# Reading a nanobody interface against a bacterial Myb-like domain

The target is a bacterial Myb-like domain-containing protein, and the binder is a nanobody (VHH).

Target sequence: MDTTSNNTMQQDQEESKRTYRHWTTLEDRKLLELRNSGMKFRHIAEQLSRTPISVEKRYRKILKGDI

Starting nanobody: QVQLVESGGGSVQAGGSLRLSCAASGNIGGAFAMGWFRQAPGKEREGVAALATGPPDKYYADSVKGRFTVSLDNAKNTVYLQMNSLKPEDTALYYCAAYIPLPYDSSSEKPIKIYWGQGTQVTVSA

This is the structural model for those sequences.
């Protein structure tokens, strides 16, 4: 008799490991536009489907001139 | 066209202070941030400090945190760098920079264009 609970836990873990993706030039431009309009990083992250930490790190990299 | 003119560089003993100024002219209203870079002989140019023109966001390199302060006078279109507790390793040519965002529909592969000044020399003797 198969157990389906193990498959569910494996799928959840695999989905949570798919968080990294490279930043595109379009995403960078959108980030800058939204931030300049006064939007908080948390809300920018929602629009870009990213974490707030990822958005803030990318923004600081742009301000640093490392792009 | 944007023009950036730095001033305030000079020679100072370690532990001293200098204040750099950068007067911006031209169509600077499109800049999302202004800041300072530096380049020492034999090293790559590095970002020192920057601040956004809208939100109160700032960047400082780890090597200058707590010693340098960046500020902007919007009325004069002038960005400043107050450098305190200067060290010999701060010796470099300091550049003002303006960060101009490129539009969504631009074919450019970069999200911004950076305009540079000519630079002002800072020399810190031991």

Numbering runs sequentially along each chain rather than following an antibody scheme. Nothing here is measured in a lab: structures and outcomes alike are computed predictions.

The site is mostly helical. One stretch of the target presents T25, L26, R29, L32, E33, R35 and N36, and another presents Y59, R60, I62, L63 and K64, followed by the loop residues G65 and I67. At the start, the nanobody's CDR3 gathers around target R29, CDR2 meets target R35 and Y59, and F32 in CDR1 rests on target L32, I62 and L63.

Each mutant is built from, and compared with, the best design so far, called the baseline. Substitutions are always in the nanobody, and target residues are marked as such.

## 1. F32E/A50P/I112R

In the presence of F32E/A50P/I112R, predicted binding appears greatly diminished. No reliable complex emerges, so only the old contacts can guide us. F32 sits on hydrophobic target L32, I62 and L63, and I112 on target I67. Charges probably suit these surfaces poorly, while proline at 50 could distort the strand leading into CDR2.

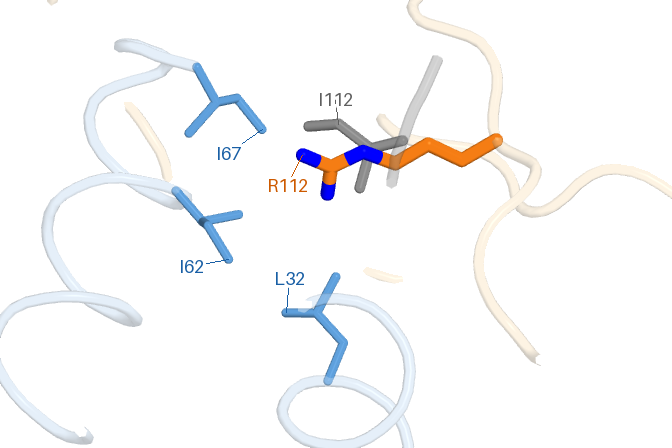
I112R laid onto the earlier design's pose near target L32, I62 and I67, with the old side chain gray, the new one orange and target residues blue. In every panel, a dashed line is a polar contact in that particular model; the discussion ignores those that don't recur across predictions.

## 2. D57P/L102V/Y104H

Checked in silico, D57P/L102V/Y104H looks like a severe downgrade, again without a dependable pose. D57 in CDR2 forms a salt bridge with target R35 and a hydrogen bond with target Y59, and proline can make neither. That is a plausible cause, although both CDR3 substitutions also alter residues near target R29.

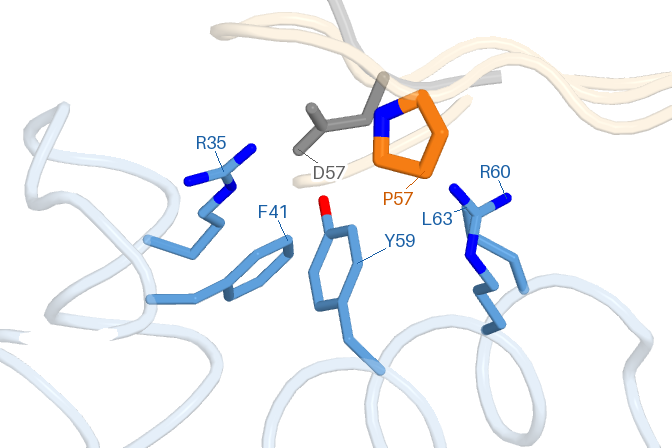
D57P with target R35, Y59 and R60.

## 3. K58T/Y104E/E109P

Predicted affinity after K58T/Y104E/E109P stands about level with that of the baseline. Glutamate at 104 gives up the tyrosine's packing on target R29 and K30, while P109 keeps the backbone hydrogen bond to target T25. New backbone hydrogen bonds join T58 to target R60 and G54 to target N36. Gains and losses may cancel, and the starting design remains the baseline.

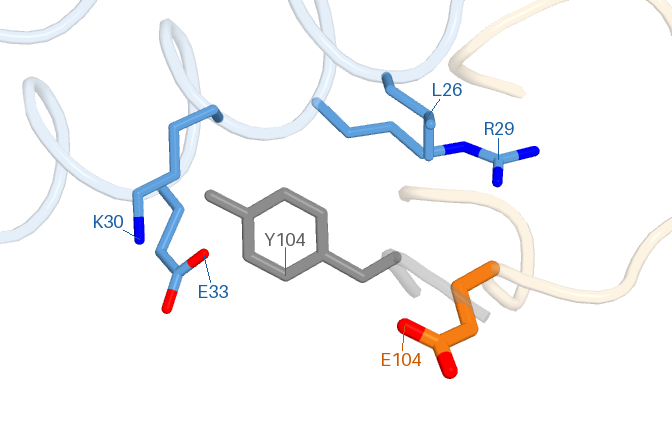
Y104E with target L26, R29, K30 and E33.

## 4. A50M/L102P/E109P

Binding after A50M/L102P/E109P is predicted to be stronger, and this mutant becomes the baseline. The longer M50 packs against target L63, which alanine only grazes. P102 gains a backbone hydrogen bond to target R29, whereas P109 loses the one to target T25. Elsewhere, G54 bonds to target N36, F32 shifts toward target E33 and N36, and Y99 trades target L63 for I62.

Better filling and a stiffer CDR3 could both help, since proline restricts backbone motion. No substitution can be credited individually.

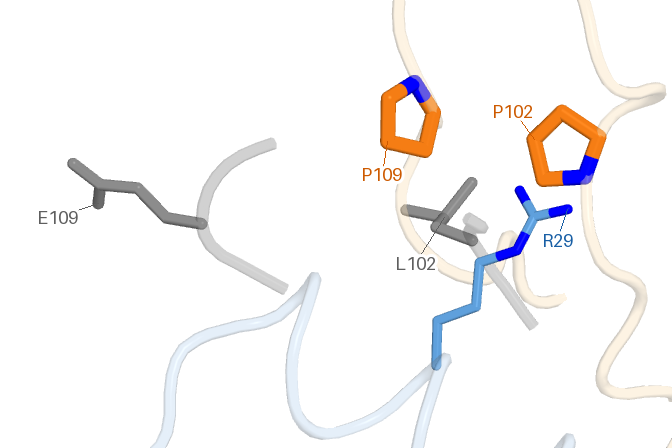
E109P and L102P near target R29, with the old binder laid onto the new pose.

## 5. G54N/Y99K/P102L

In the presence of G54N/Y99K/P102L, modelled binding appears sharply diminished, and the pose shifts. N54 still bonds to target N36. K99 reaches the backbone of target I62, L63 and G65, but lacks the ring that packs on target I62. Restoring L102 loses the backbone bond to target R29. The added polar contacts at 99 apparently cannot offset these losses.

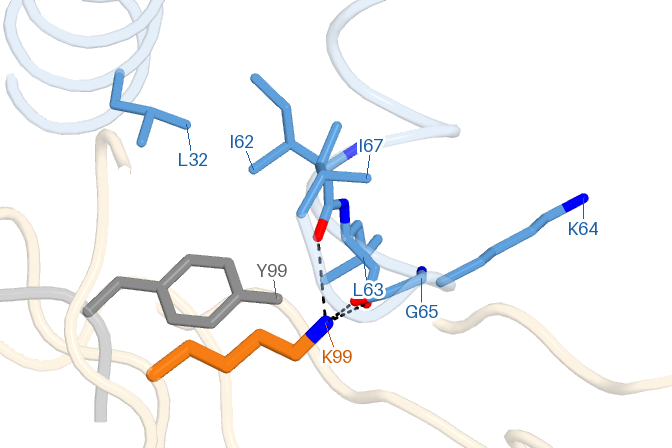
Y99K with target I62, L63 and G65.

## 6. P55V/P101L/I112V

Checked in silico, P55V/P101L/I112V looks like an upgrade, and all three substitutions join the baseline. P101 only skims target R29, but L101 lies across target R29, L32 and E33. Leucine suits such a surface because even charged side chains have hydrocarbon stems to pack against.

V55 keeps the contacts with target R35 and N36, and residue 112 moves from target R29 and L32 to I67. F32 returns to target I62, and Y99 to target L63. The new packing at 101 is an attractive explanation, though it is not tested alone.

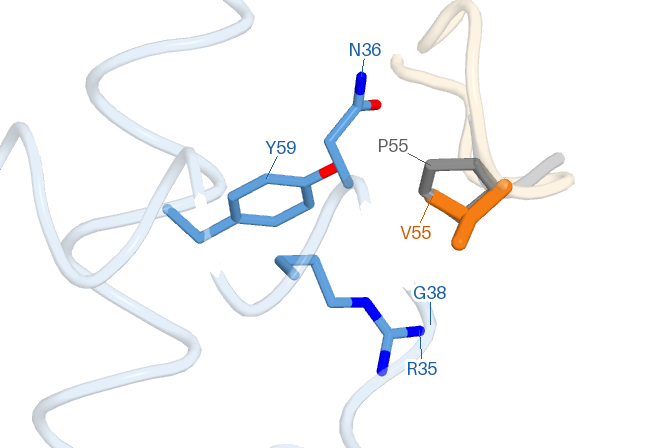
P55V with target R35, N36 and Y59.

## 7. L101T/P102T/I114S

Predicted affinity after L101T/P102T/I114S stands far below that of the baseline. The shorter, more polar T101 reaches only target L32, and S114 loses a faint contact with target I67. T102 adds a hydrogen bond to target R29, but G54 and Y99 lose theirs to target N36 and L63. Reduced packing and a looser CDR3 may outweigh the new bond.

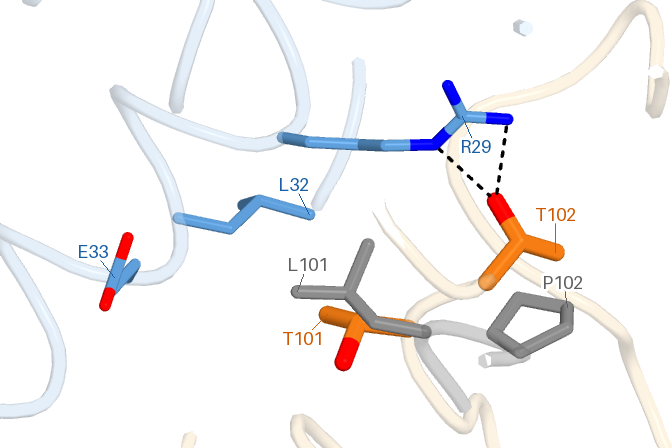
L101T and P102T with target R29, L32 and E33.

## 8. A33L/Y99F/V112P

Binding after A33L/Y99F/V112P is predicted to be much weaker. Without its hydroxyl, F99 cannot hydrogen-bond to the backbone of target L63 and G65, and it packs on target G65 and I67 instead. L33 in CDR1 now covers target I62 and L63 while F32 loses target I62, which suggests crowding. P112 keeps the contact with target I67.

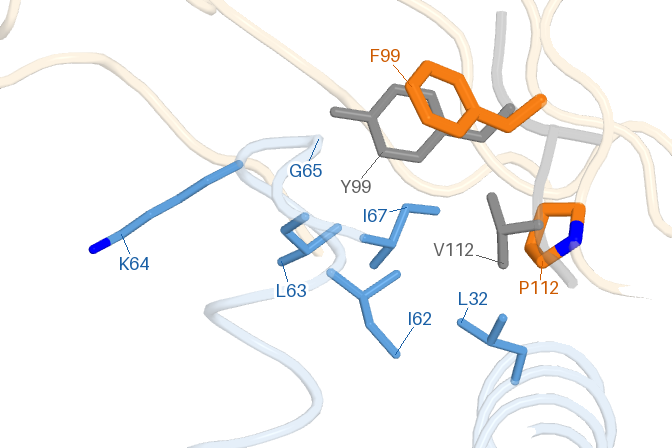
Y99F and V112P with target L63, G65 and I67.

## 9. Y59W/L101V/Y104G

In the presence of Y59W/L101V/Y104G, computed binding appears greatly diminished. The nanobody's W59 covers target L63 and K64, as its tyrosine does in the baseline. V101 keeps target R29 but loses target L32 and E33, and G104 has no side chain to lay against target R29. Thinner CDR3 packing is a likely cause; valine is hydrophobic, but perhaps too short here.

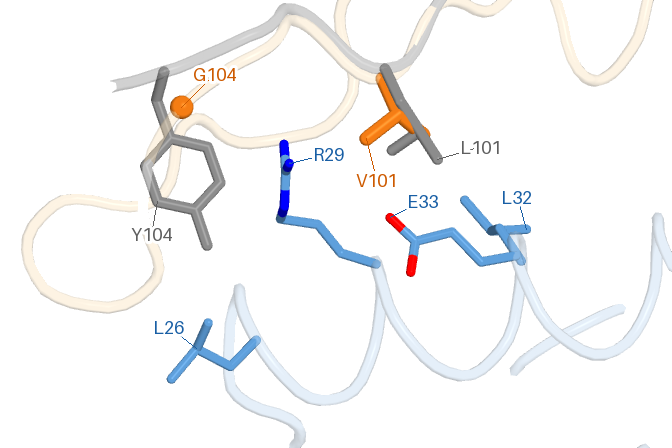
L101V and Y104G with target R29, L32 and E33.

## 10. L101E/P102Y/Y104M

Checked in silico, L101E/P102Y/Y104M looks like a major downgrade, with no trustworthy placement of the nanobody. All three original residues contact target R29. Glutamate at 101 might seem a natural partner for that arginine, but it would also sit by hydrophobic target L32 and acidic target E33. Replacing P102 may loosen the loop as well.

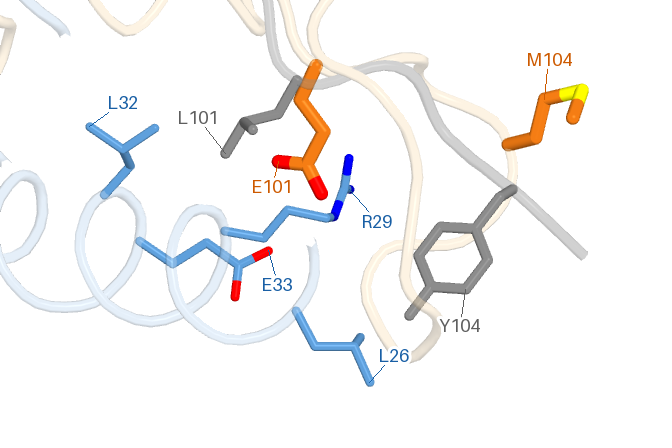
L101E and Y104M laid onto the earlier design's pose near target R29, L32 and E33.

## 11. Y59W/Y99Q/L101D

Predicted affinity after Y59W/Y99Q/L101D stands far beneath that of the baseline. D101 does form a salt bridge with target R29, but gives up target L32 and E33. Q99 bonds to the backbone of target I62 and L63 without the tyrosine's packing, and V112 leaves target I67. The nanobody's W59 retains the usual partners. A salt bridge seems a poor exchange for this much packing.

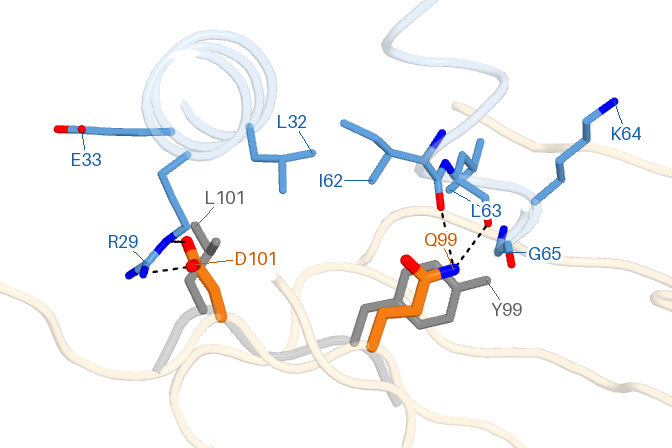
Y99Q and L101D with target R29, L32, I62 and L63.

## 12. Y99K/P102L/Y104E

Binding after Y99K/P102L/Y104E is expected to be much weaker. K99 bonds to the backbone of target I62 and L63, but neither it nor the nanobody's Y59 now packs on target L63. L102 keeps its backbone bond to target R29, E104 packs on target L26 and R29, and P109 leaves target T25 and L26. Since Y104E is tolerated in mutant 3, suspicion falls more on the other two substitutions.

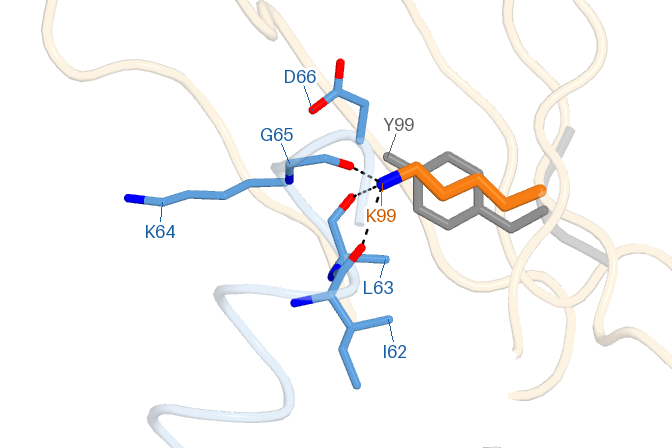
Y99K with target I62, L63 and G65.

## 13. Y104H/K110R/P111Y

In the presence of Y104H/K110R/P111Y, predicted binding appears diminished. H104 packs on target R29 and adds a hydrogen bond, R110 preserves the backbone bond to the same arginine, and Y111 stays on target T25. These contacts do not explain the decline. One clue is that neighboring P109 loses target T25 and L26, perhaps because removing P111 reshapes the loop.

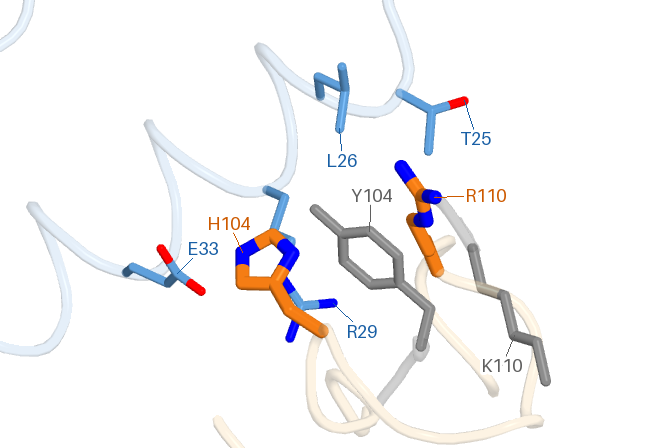
Y104H and K110R with target T25, L26 and R29.

## 14. D57I/P102L/P109A

Checked in silico, D57I/P102L/P109A looks like a steep downgrade. I57 packs on target F41, Y59 and R60, but cannot reproduce the salt bridge to target R35 or the hydrogen bond to target Y59. G54 and V55 also lose target N36. In CDR3, L102 keeps its backbone bond, but A109 only brushes target T25 and L101 slips off target R29. Both loops appear less well seated.

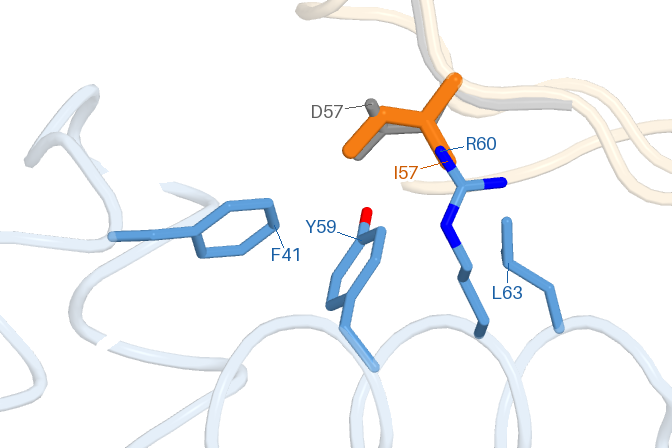
D57I near target F41, Y59 and R60, with the old binder laid onto the new pose.

## 15. Y59E/P109Y/P111I

Predicted affinity after Y59E/P109Y/P111I stands far lower than that of the baseline. E59 gains a salt bridge with target R60 while still touching target L63 and K64, and I111 extends from target T25 to D28 and R29. However, Y109 makes little contact, K110 loses its backbone bond to target R29, and framework F37 leaves target G65. Replacing two prolines may disturb CDR3 more than the new contacts can repay.

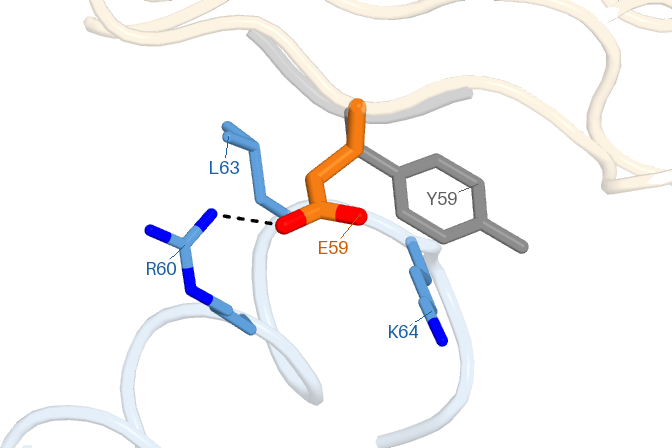
Y59E with target R60, L63 and K64.

## 16. D57F/Y104L/K110E

Binding after D57F/Y104L/K110E is computed to be far weaker. L104 still packs on target R29, and E110 keeps the backbone bond to it. The clearest change is at F57, which spreads over target F41, Y59, R60 and L63 but forfeits the aspartate's salt bridge and hydrogen bond. The nanobody's Y59 also loses target L63. As in mutant 14, hydrophobic bulk seems unable to replace that polar pairing.

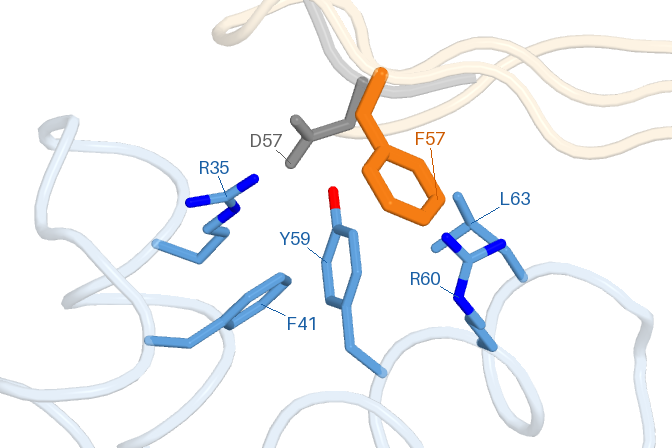
D57F with target R35, F41, Y59 and L63.

## 17. A52S/G54S/V55I

In the presence of A52S/G54S/V55I, modelled binding appears diminished. All three substitutions enlarge CDR2 side chains, and S52 remains peripheral. S54 bonds to the backbone of target N36, replacing the bond made by glycine's own backbone. I55 keeps target R35 but loses N36, and F32 moves from target I62 to N36. This turn may fit best with small residues.

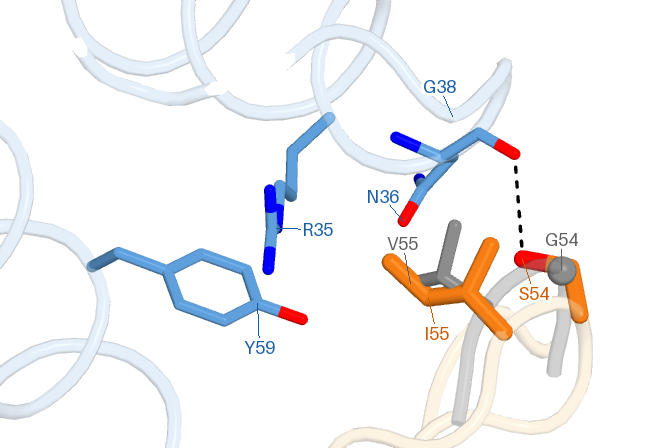
V55I and G54S with target R35, N36 and G38.

## 18. D57N/L101M/I114L

Checked in silico, D57N/L101M/I114L looks like a large downgrade, and no reliable pose is found. The substitutions seem conservative, yet asparagine lacks the charge that pairs with target R35, and flexible methionine may fit target R29, L32 and E33 less snugly than leucine. I114 only grazes target I67 in the baseline. Without a pose, these explanations remain conjecture.

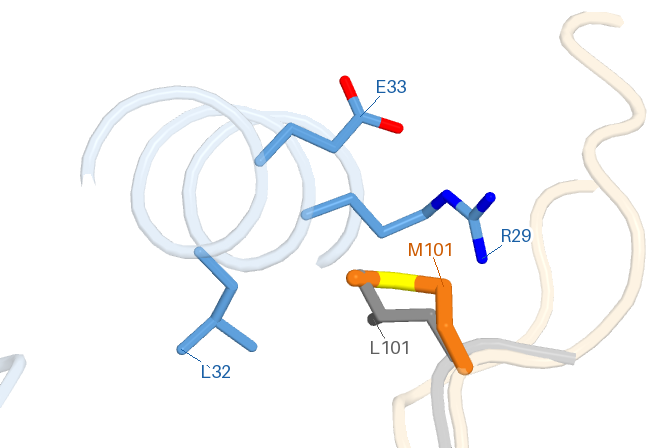
L101M with target R29, L32 and E33.

## The best design

Mutant 6 is the best overall, with a confidently modelled interface and predicted binding far above that of the starting nanobody. It carries A50M/P55V/P101L/L102P/E109P/I112V.

Final nanobody: QVQLVESGGGSVQAGGSLRLSCAASGNIGGAFAMGWFRQAPGKEREGVAMLATGVPDKYYADSVKGRFTVSLDNAKNTVYLQMNSLKPEDTALYYCAAYILPPYDSSSPKPVKIYWGQGTQVTVSA

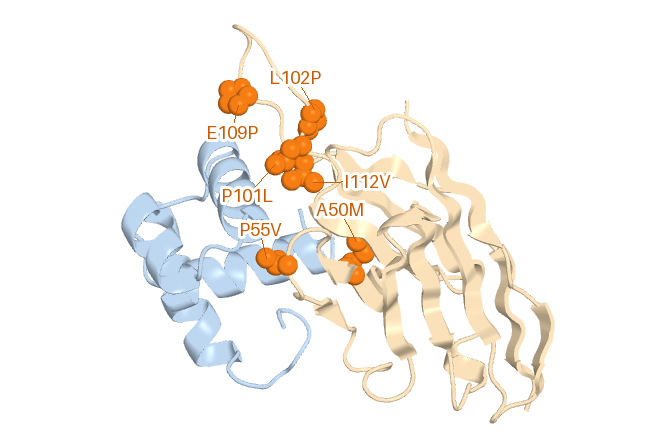
The whole final complex, with the target pale blue, the binder pale orange and side chains that differ from the start as orange spheres.

## What this target wants from a binder

Because substitutions always arrive in groups, these preferences are inferences. Around target R29, the predictions favor leucine at 101, which also reaches target L32 and E33, and a proline-rich CDR3 whose backbone accepts hydrogen bonds at 102 and 110. P109 and P111 cover target T25, and the side chain at 104 seems more negotiable.

Around target I62, L63 and I67, they favor hydrophobic packing from F32, M50, the nanobody's Y59 and V112. Tyrosine suits position 99 because it offers both a ring for packing and a hydroxyl for the target backbone. Near target R35, N36 and Y59, they favor a negatively charged D57 beside a compact G54 and V55.

The predictions argue against neutralizing 57, shortening or charging 101, giving up either feature of Y99, and replacing the baseline's CDR3 prolines. An added salt bridge or hydrogen bond is no assurance of better predicted binding when packing or loop shape is lost along the way.